The site on this target, a putative pre-16S rRNA nuclease from Clostridia, posed a mixed chemical problem. Exposed leucine, isoleucine and methionine side chains lay among acidic and basic ones, so a binder had to cover nonpolar surface while accommodating the charges beside it. All structures were computed, and whether a swap strengthened, weakened or preserved binding was likewise calculated rather than measured.

Target sequence: MDLTHGKYLGVDYGDKRTGLAECDVSGMLASGIATISEGGMRKTAVRVAKEAESRSCKKIVIGLPKNMDGTLGERAEVVRAFAALLAEETSIPIDFYDERMTTMVAYRFLGETGTYGKRRKAAVDTLSAEIILQNYIDRERAENNKTN

Starting minibinder: DEEEEEDRIYFFAKFYLFMSKAYNMARYFFRLMQKYPDDPEKRREIIRRFFRFLAEAFREFLKDLWKILQ

The predicted pose of the binder on its target:
Amino acid sequence: MDLTHGKYLGVDYGDKRTGLAECDVSGMLASGIATISEGGMRKTAVRVAKEAESRSCKKIVIGLPKNMDGTLGERAEVVRAFAALLAEETSIPIDFYDERMTTMVAYRFLGETGTYGKRRKAAVDTLSAEIILQNYIDRERAENNKTN
Amino acid sequence: DEEEEEDRIYFFAKFYLFMSKAYNMARYFFRLMQKYPDDPEKRREIIRRFFRFLAEAFREFLKDLWKILQ
């Protein structure tokens, strides 16, 4: 049983704020790192690439929001555009984590309604990245272990 | 008030995440235990790893709550 996948970086991309998370080298536990704010999508991609490389990440996992019916909406196209720019800045593999009715989606909605102060919104974005990455590594581990 | 409600929502989300991590990992280690029914040394290692994970996850939960208390 291979429990080690190396360190991954989790990304919850937003136009104003982008949340980051990382997991340990064994791929067991994700933790929030920071929320970053850059002046544009390309600058954000450069910053994310630098973070992934400085942490020796073997993969970057980006949350891919879906509509409630499972279709890709306008926000998913923005995320895919970000991922394309990120791919220009690093050779680290990029994968997506699809989401619909998850705790992350509900929690992001609360943050977007402006019910939190500025500091609370940053914390919410970091939490979202943590959830994205944790769910991804849990799913990956479950899929790897379905065979004996 | 609004600040208190926001703190409760954040706490709830962090607690839920901790419980989700614990539940998912417990399921994983339980299945892993089933692969080694006659290997006590491996089964003890699996149990030890599970509790190490729980300790790390709980520590992260407390660190995040500490940020709120500041």
């Amino acid at each position: 049983m291979d429990l080690t996948h190396g360190k991954y970086l989790g990304v919850d991309y937003g136009d104003k704020r982008t949340g980051l998370a990382e997991c340990d080298v064994s791929g067991m536990l994700a933790s929030g790192i920071a929320t970053i704010s850059e002046g544009g999508m390309r600058k954000t991609a450069v910053r994310v690439a630098k973070e992934a490389e400085s942490r020796s990440c073997k993969k970057i996992v980006i949350g891919l929001p879906k509509n409630m019916d499972g279709t890709l909406g306008e926000r998913a196209e923005v995320v895919r555009a970000f991922a394309a720019l990120l791919a220009e800045e690093t050779s680290i593999p990029i994968d997506f984590y699809d989401e619909r009715m998850t705790t992350m989606v509900a929690y992001r909605f609360l943050g977007e309604t402006g019910t939190y102060g500025k500091r609370r919104k940053a914390a919410v974005d970091t939490l979202s990245a943590e959830i994205i990455l944790q769910n991804y590594i849990d799913r990956e581990r479950a899929e790897n272990n379905k065979t004996n | 008030d609004e600040e208190e409600e926001e703190d409760r929502i954040y706490f709830f989300a962090k607690f839920y995440l901790f419980m989700s991590k614990a539940y998912n990992m417990a399921r994983y280690f339980f299945r892993l235990m089933q692969k080694y029914p006659d290997d006590p040394e491996k089964r003890r290692e699996i149990i030890r790893r599970f509790f190490r994970f729980l300790a790390e996850a709980f520590r992260e939960f407390l660190k995040d709550l500490w940020k709120i208390l500041q």

The binder had two helices, the first supplying most of the contacts. Each step swapped binder residues in the current lead, initially this starting design.

Step 1 combined K14M, M25Q and A57E. K14 had formed a salt bridge with target E130, while M25 lay against target M28 and R141, and A57 grazed target L29. The predicted interface was far less stable, and no reliable binding pose emerged. Polar groups beside M28 and L29 may have been costly, but the swaps could not be separated.

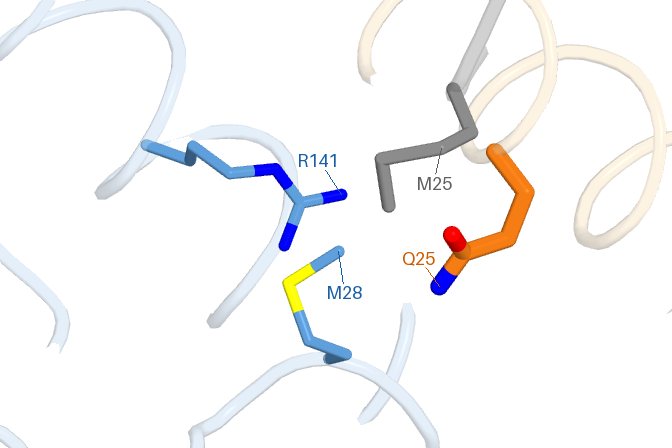
M25Q near target M28 and R141, with the old side chain gray, the new one orange and target residues blue. In every panel, a dashed line is a polar contact in that particular model; a bond that most other predictions lack is treated as absent in the text.

Step 2 introduced D7K, Y10W and L17Q. D7 had paired with target R120, Y10 had touched target A123, and L17 had rested on target E130 and I131. This variant was predicted to bind far less tightly than the current lead and could not be placed with confidence. A lysine facing an arginine and the loss of nonpolar cover for I131 were both plausible causes.

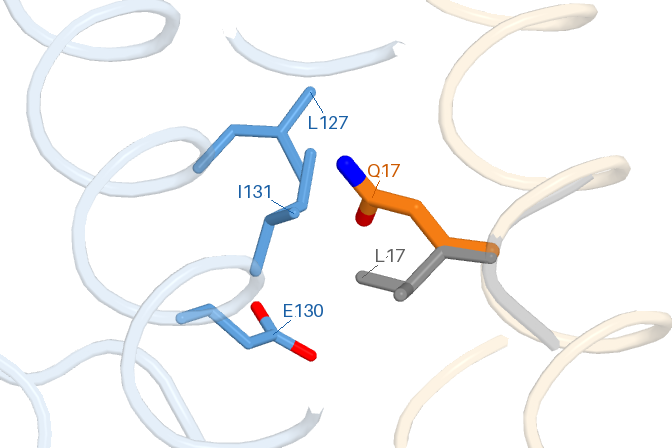
L17Q near target L127, E130 and I131, with the variant laid onto the earlier design's pose.

Step 3 made Y10F, N24P and K35M. Y10 had contacted target A123, N24 had hydrogen-bonded to target D138, and K35 had brushed target N145 and N148. The set appeared strongly unfavorable to modelled binding, leaving no dependable pose. Proline, which disrupts helices and cannot donate that hydrogen bond, was the likeliest suspect, though it was not tested alone.

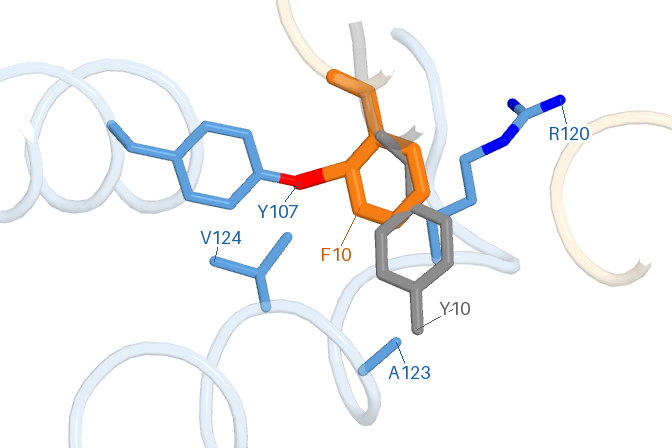
Y10F near target Y107, R120, A123 and V124.

Step 4 paired E6R with A13G. E6 had lain against target T115 and Y116 and hydrogen-bonded to the G117 backbone, while A13 skimmed target L127. The swaps probably left predicted binding about as tight, and were not kept. R6 only grazed the target, but the G13 backbone gained a hydrogen bond to target Y107, so gains and losses may have cancelled.

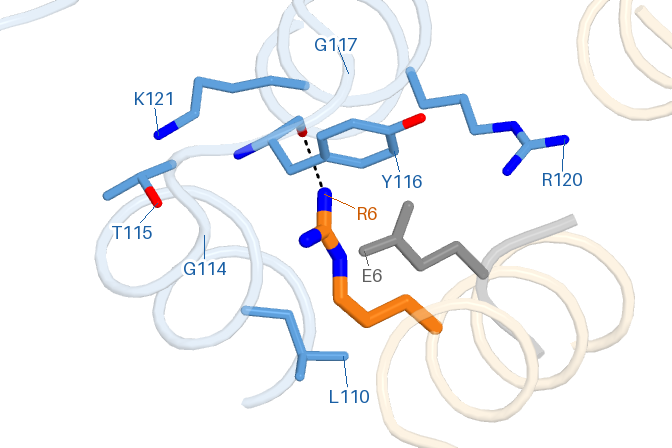
E6R near target L110, G114, Y116 and G117.

Step 5 tested E6H alone, again replacing the contacts with target T115, Y116 and G117. Computed binding was on par with that of the current lead, which stayed unchanged. H6 touched target Y116 and hydrogen-bonded to T113, suggesting that this edge of the site accepted different polar partners.

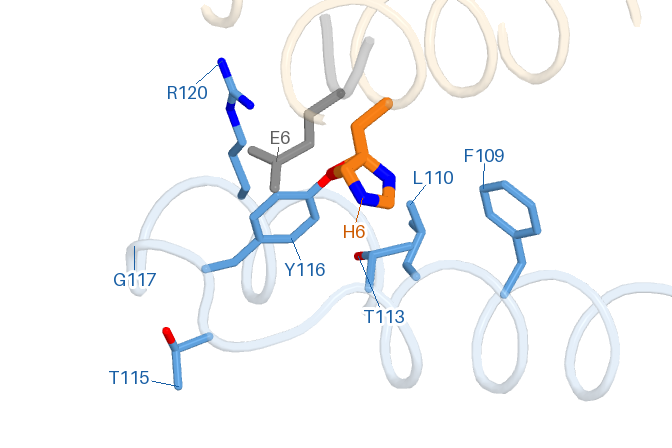
E6H near target T113, T115, Y116 and G117.

Step 6 made F12M, at a position with no persistent target contact. It produced tighter predicted binding and became the current lead. M12 made no steady contact either, but the pose shifted: binder Y10, L17 and M25 gained target L127, Q134 and L29, respectively, while M25 left R141. The smaller, more flexible side chain may have acted indirectly by letting the helices settle differently.

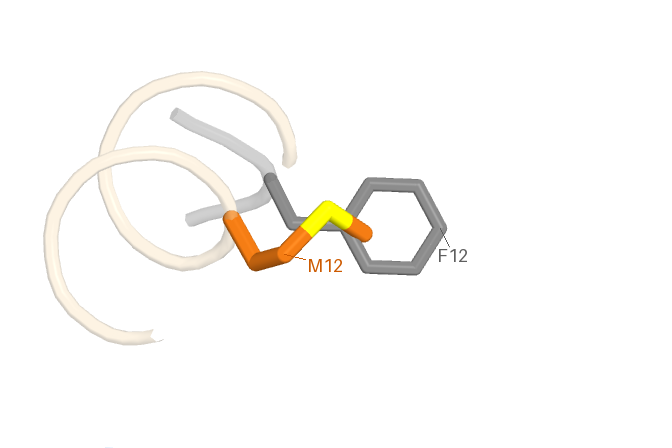
F12M, with no target residue close enough to be drawn.

Step 7 combined E6L, M25I and F53M. E6 had touched target T115, and both M25 and F53 had covered target M28 and L29. The modelled interface was much less stable, with no trustworthy pose. All the new residues were hydrophobic, so the patch may have required particular shapes, although E6L could also have been responsible.

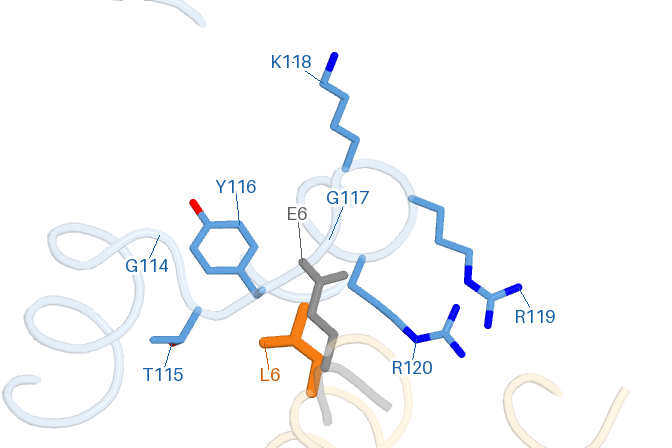
E6L near target T115, Y116, G117 and R120.

Step 8 introduced E3P, Y28D and F53V. E3 had lightly contacted target R119, Y28 had lain along target M28, R141 and N145, and F53 had covered target M28 and L29. The variant was expected to bind far less tightly, and its placement was uncertain. Removing both aromatic rings around M28 offered a plausible explanation.

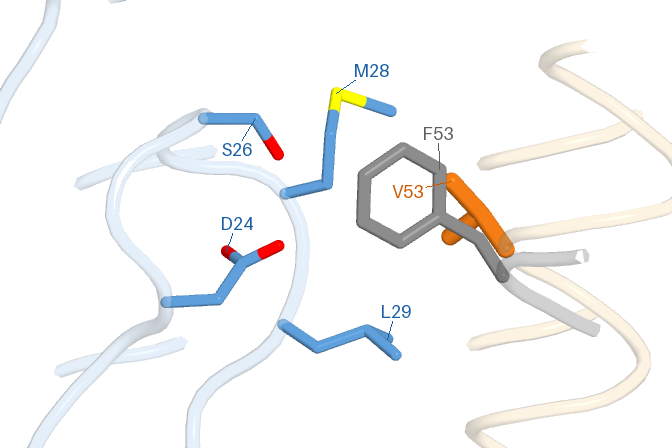
F53V near target D24, S26, M28 and L29.

Step 9 made E60V, replacing a glutamate that had no lasting target contact. The swap seemed inconsequential for predicted binding and was dropped. V60 reached target S31, but contacts from binder L17 to target Q134 and binder N24 to target D138 were lost, perhaps offsetting the gain.

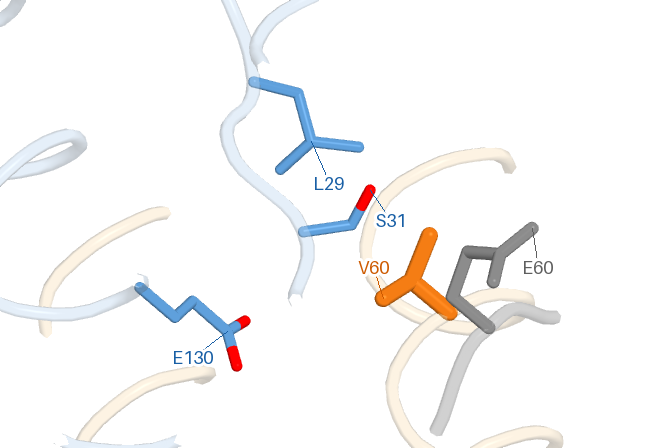
E60V near target L29, S31 and E130.

Step 10 paired L17W with R49W. L17 had sat against target E130, I131 and Q134, and R49 had skimmed target M1 and D2. The pair left the binder with far weaker predicted binding. W17 added target L127 and a hydrogen bond to E130, and W49 lay on target M1, L3 and M28. However, binder Y10 lost L127, K14 lost its salt bridge, and K21 lost its hydrogen bond to the target A30 backbone. The added bulk may have displaced these neighbors.

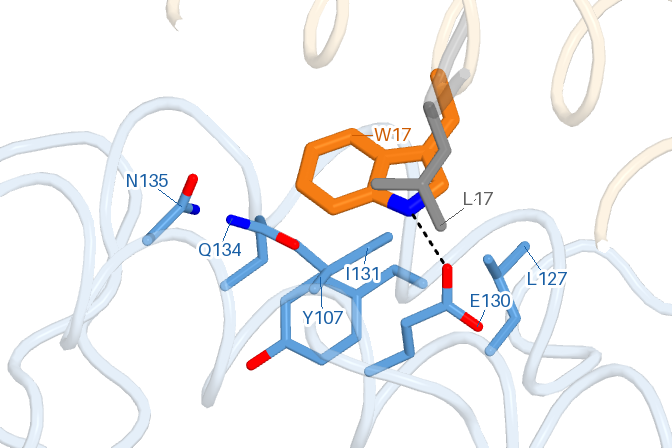
L17W near target L127, E130, I131 and Q134.

Step 11 combined I9N and K63R. I9 had rested on target L110, whereas K63 had no steady partner. Computed binding was stronger, and the variant became the current lead. N9 touched target T113, R63 stayed unengaged, and binder E60 gained target S31. These modest changes did not explain the gain or identify the swap responsible.

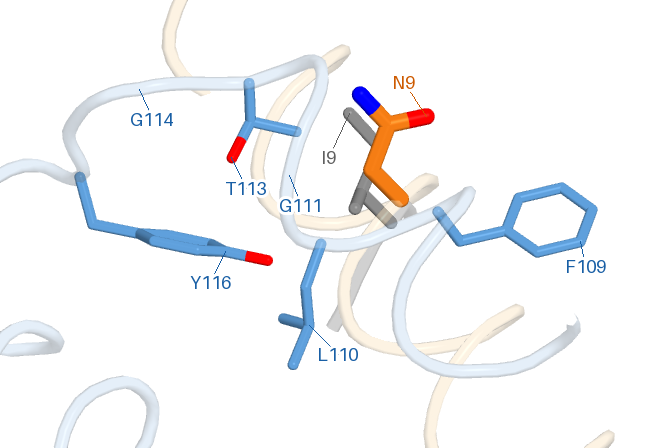
I9N near target L110, T113 and Y116.

Step 12 tested Y28E, removing a ring that lay against target M28 and R141. It produced much looser predicted binding and was not kept. E28 retained both contacts, and it and binder R31 hydrogen-bonded to target N145, while binder F29 lost target M28. Poorer cover of that methionine may have mattered, but the contacts did not account for so large a drop.

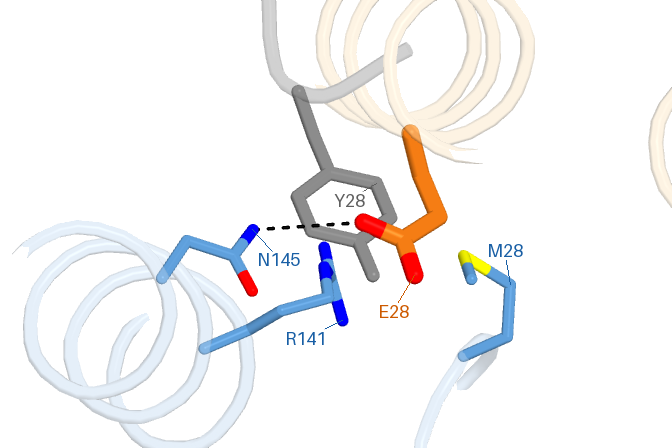
Y28E near target M28, R141 and N145.

Step 13 made K67R, where the lysine had no regular target contact. The modelled interface was about as stable as before, and the current lead was retained. R67 also found no partner, consistent with a charge-preserving swap outside the interface.

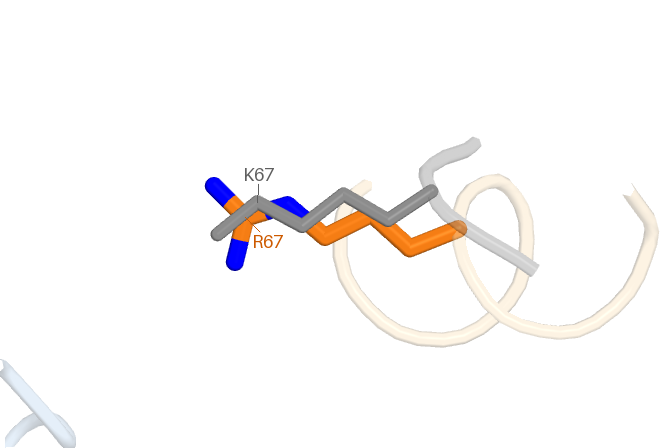
K67R, with no target residue near enough to be shown.

Step 14 combined Y28E, E56R and I68F. Y28 had contacted target M28 and R141, E56 had touched target L29, and I68 had no consistent partner. This variant was predicted to bind more tightly and became the current lead. E28 behaved as in step 12, R56 kept L29 and hydrogen-bonded to target S31, and F68 settled against target R120 and A123. Because Y28E alone had scored poorly, the gain probably came from one or both of the second-helix swaps.

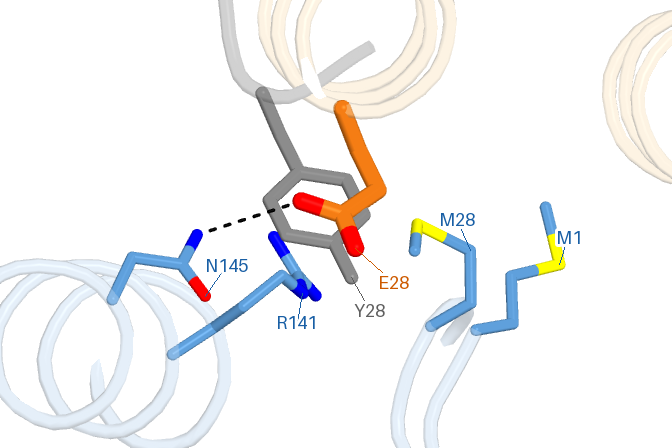
Y28E near target M1, M28, R141 and N145.

Step 15 introduced K14A, R31E and K67R. K14 had touched target L127 and paired with E130, R31 had hydrogen-bonded to target N145, and the K67 backbone had bonded to target R119. The set seemed to make little difference to predicted binding and was not adopted. A14 only brushed L127 and E31 disengaged, while R67 reached target A123, T126 and the G32 backbone. These new contacts may have compensated, and the K14 salt bridge appeared dispensable in this setting.

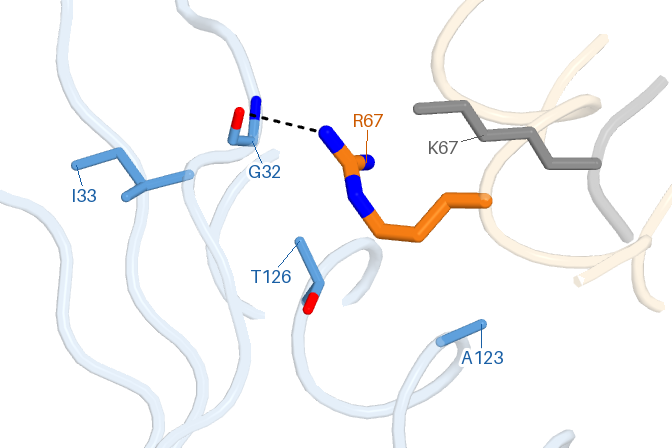
K67R near target G32, I33, A123 and T126.

Step 16 made Y10N, replacing a ring that lay on target Y107 and L127. The swap left predicted binding far weaker and was discarded. N10 scarcely reached L127, the pose shifted, and both the K14 salt bridge and the contact of binder F68 with target R120 disappeared. Asparagine was probably too small and polar to anchor the helix on this surface.

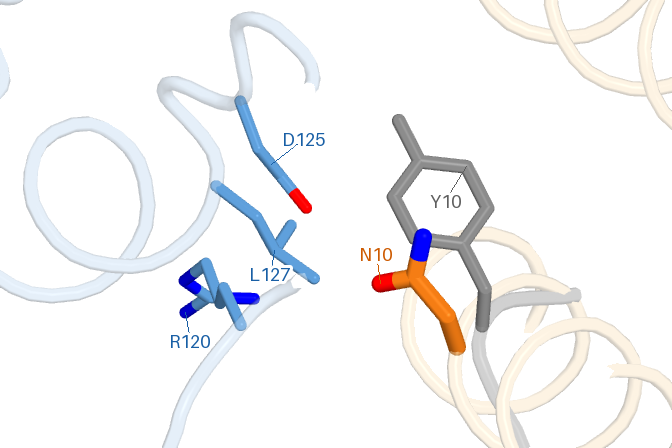
Y10N near target R120, D125 and L127, with the old binder laid onto the new pose.

Step 17 tested F68K, removing the ring from target R120 and A123. Computed binding was weaker than that of the current lead, which was kept. K68 placed a positive charge near R120, and binder F53 lost target L29. Repulsion and lost nonpolar contact were both likely contributors.

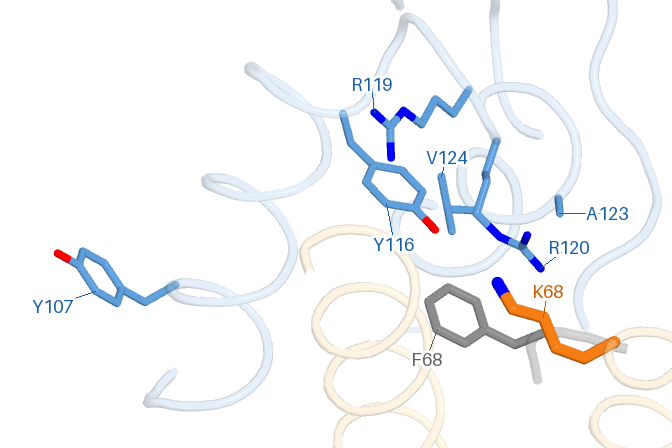
F68K near target R119, R120, A123 and V124.

The best design overall came from step 14 and carried I9N, F12M, Y28E, E56R, K63R and I68F. Its predicted binding was far better than that of the start, and its interface was modelled with confidence.

Final minibinder: DEEEEEDRNYFMAKFYLFMSKAYNMAREFFRLMQKYPDDPEKRREIIRRFFRFLARAFREFLRDLWKFLQ

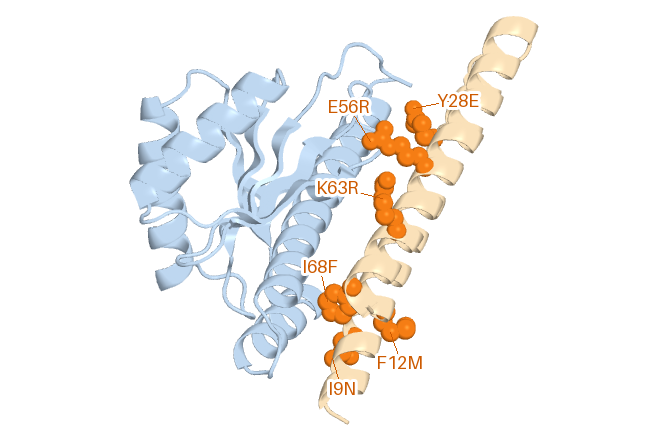
The final complex, with the target pale blue, the binder pale orange and side chains differing from the start as orange spheres.

The predictions favored aromatic rings at binder position 10, against target Y107 and L127, and at 68, against target R120 and A123. They also favored methionine over phenylalanine at 12, away from the interface. With less direct support, from combined swaps, they favored keeping L17 over target I131 and both M25 and F53 over target M28 and L29.

Polar contacts bordered this core in the final model. Binder E3 and D7 paired with target R120, and binder K14 and K21 with target E130, while binder N24 and R56 hydrogen-bonded to target D138 and S31, respectively. Positions 6, 60 and 67 tolerated some variation. The predictions disfavored a small polar residue at 10, lysine at 68, and glutamate at 28 without accompanying changes. Combinations that put proline in the first helix or tryptophan at both 17 and 49 also fared poorly.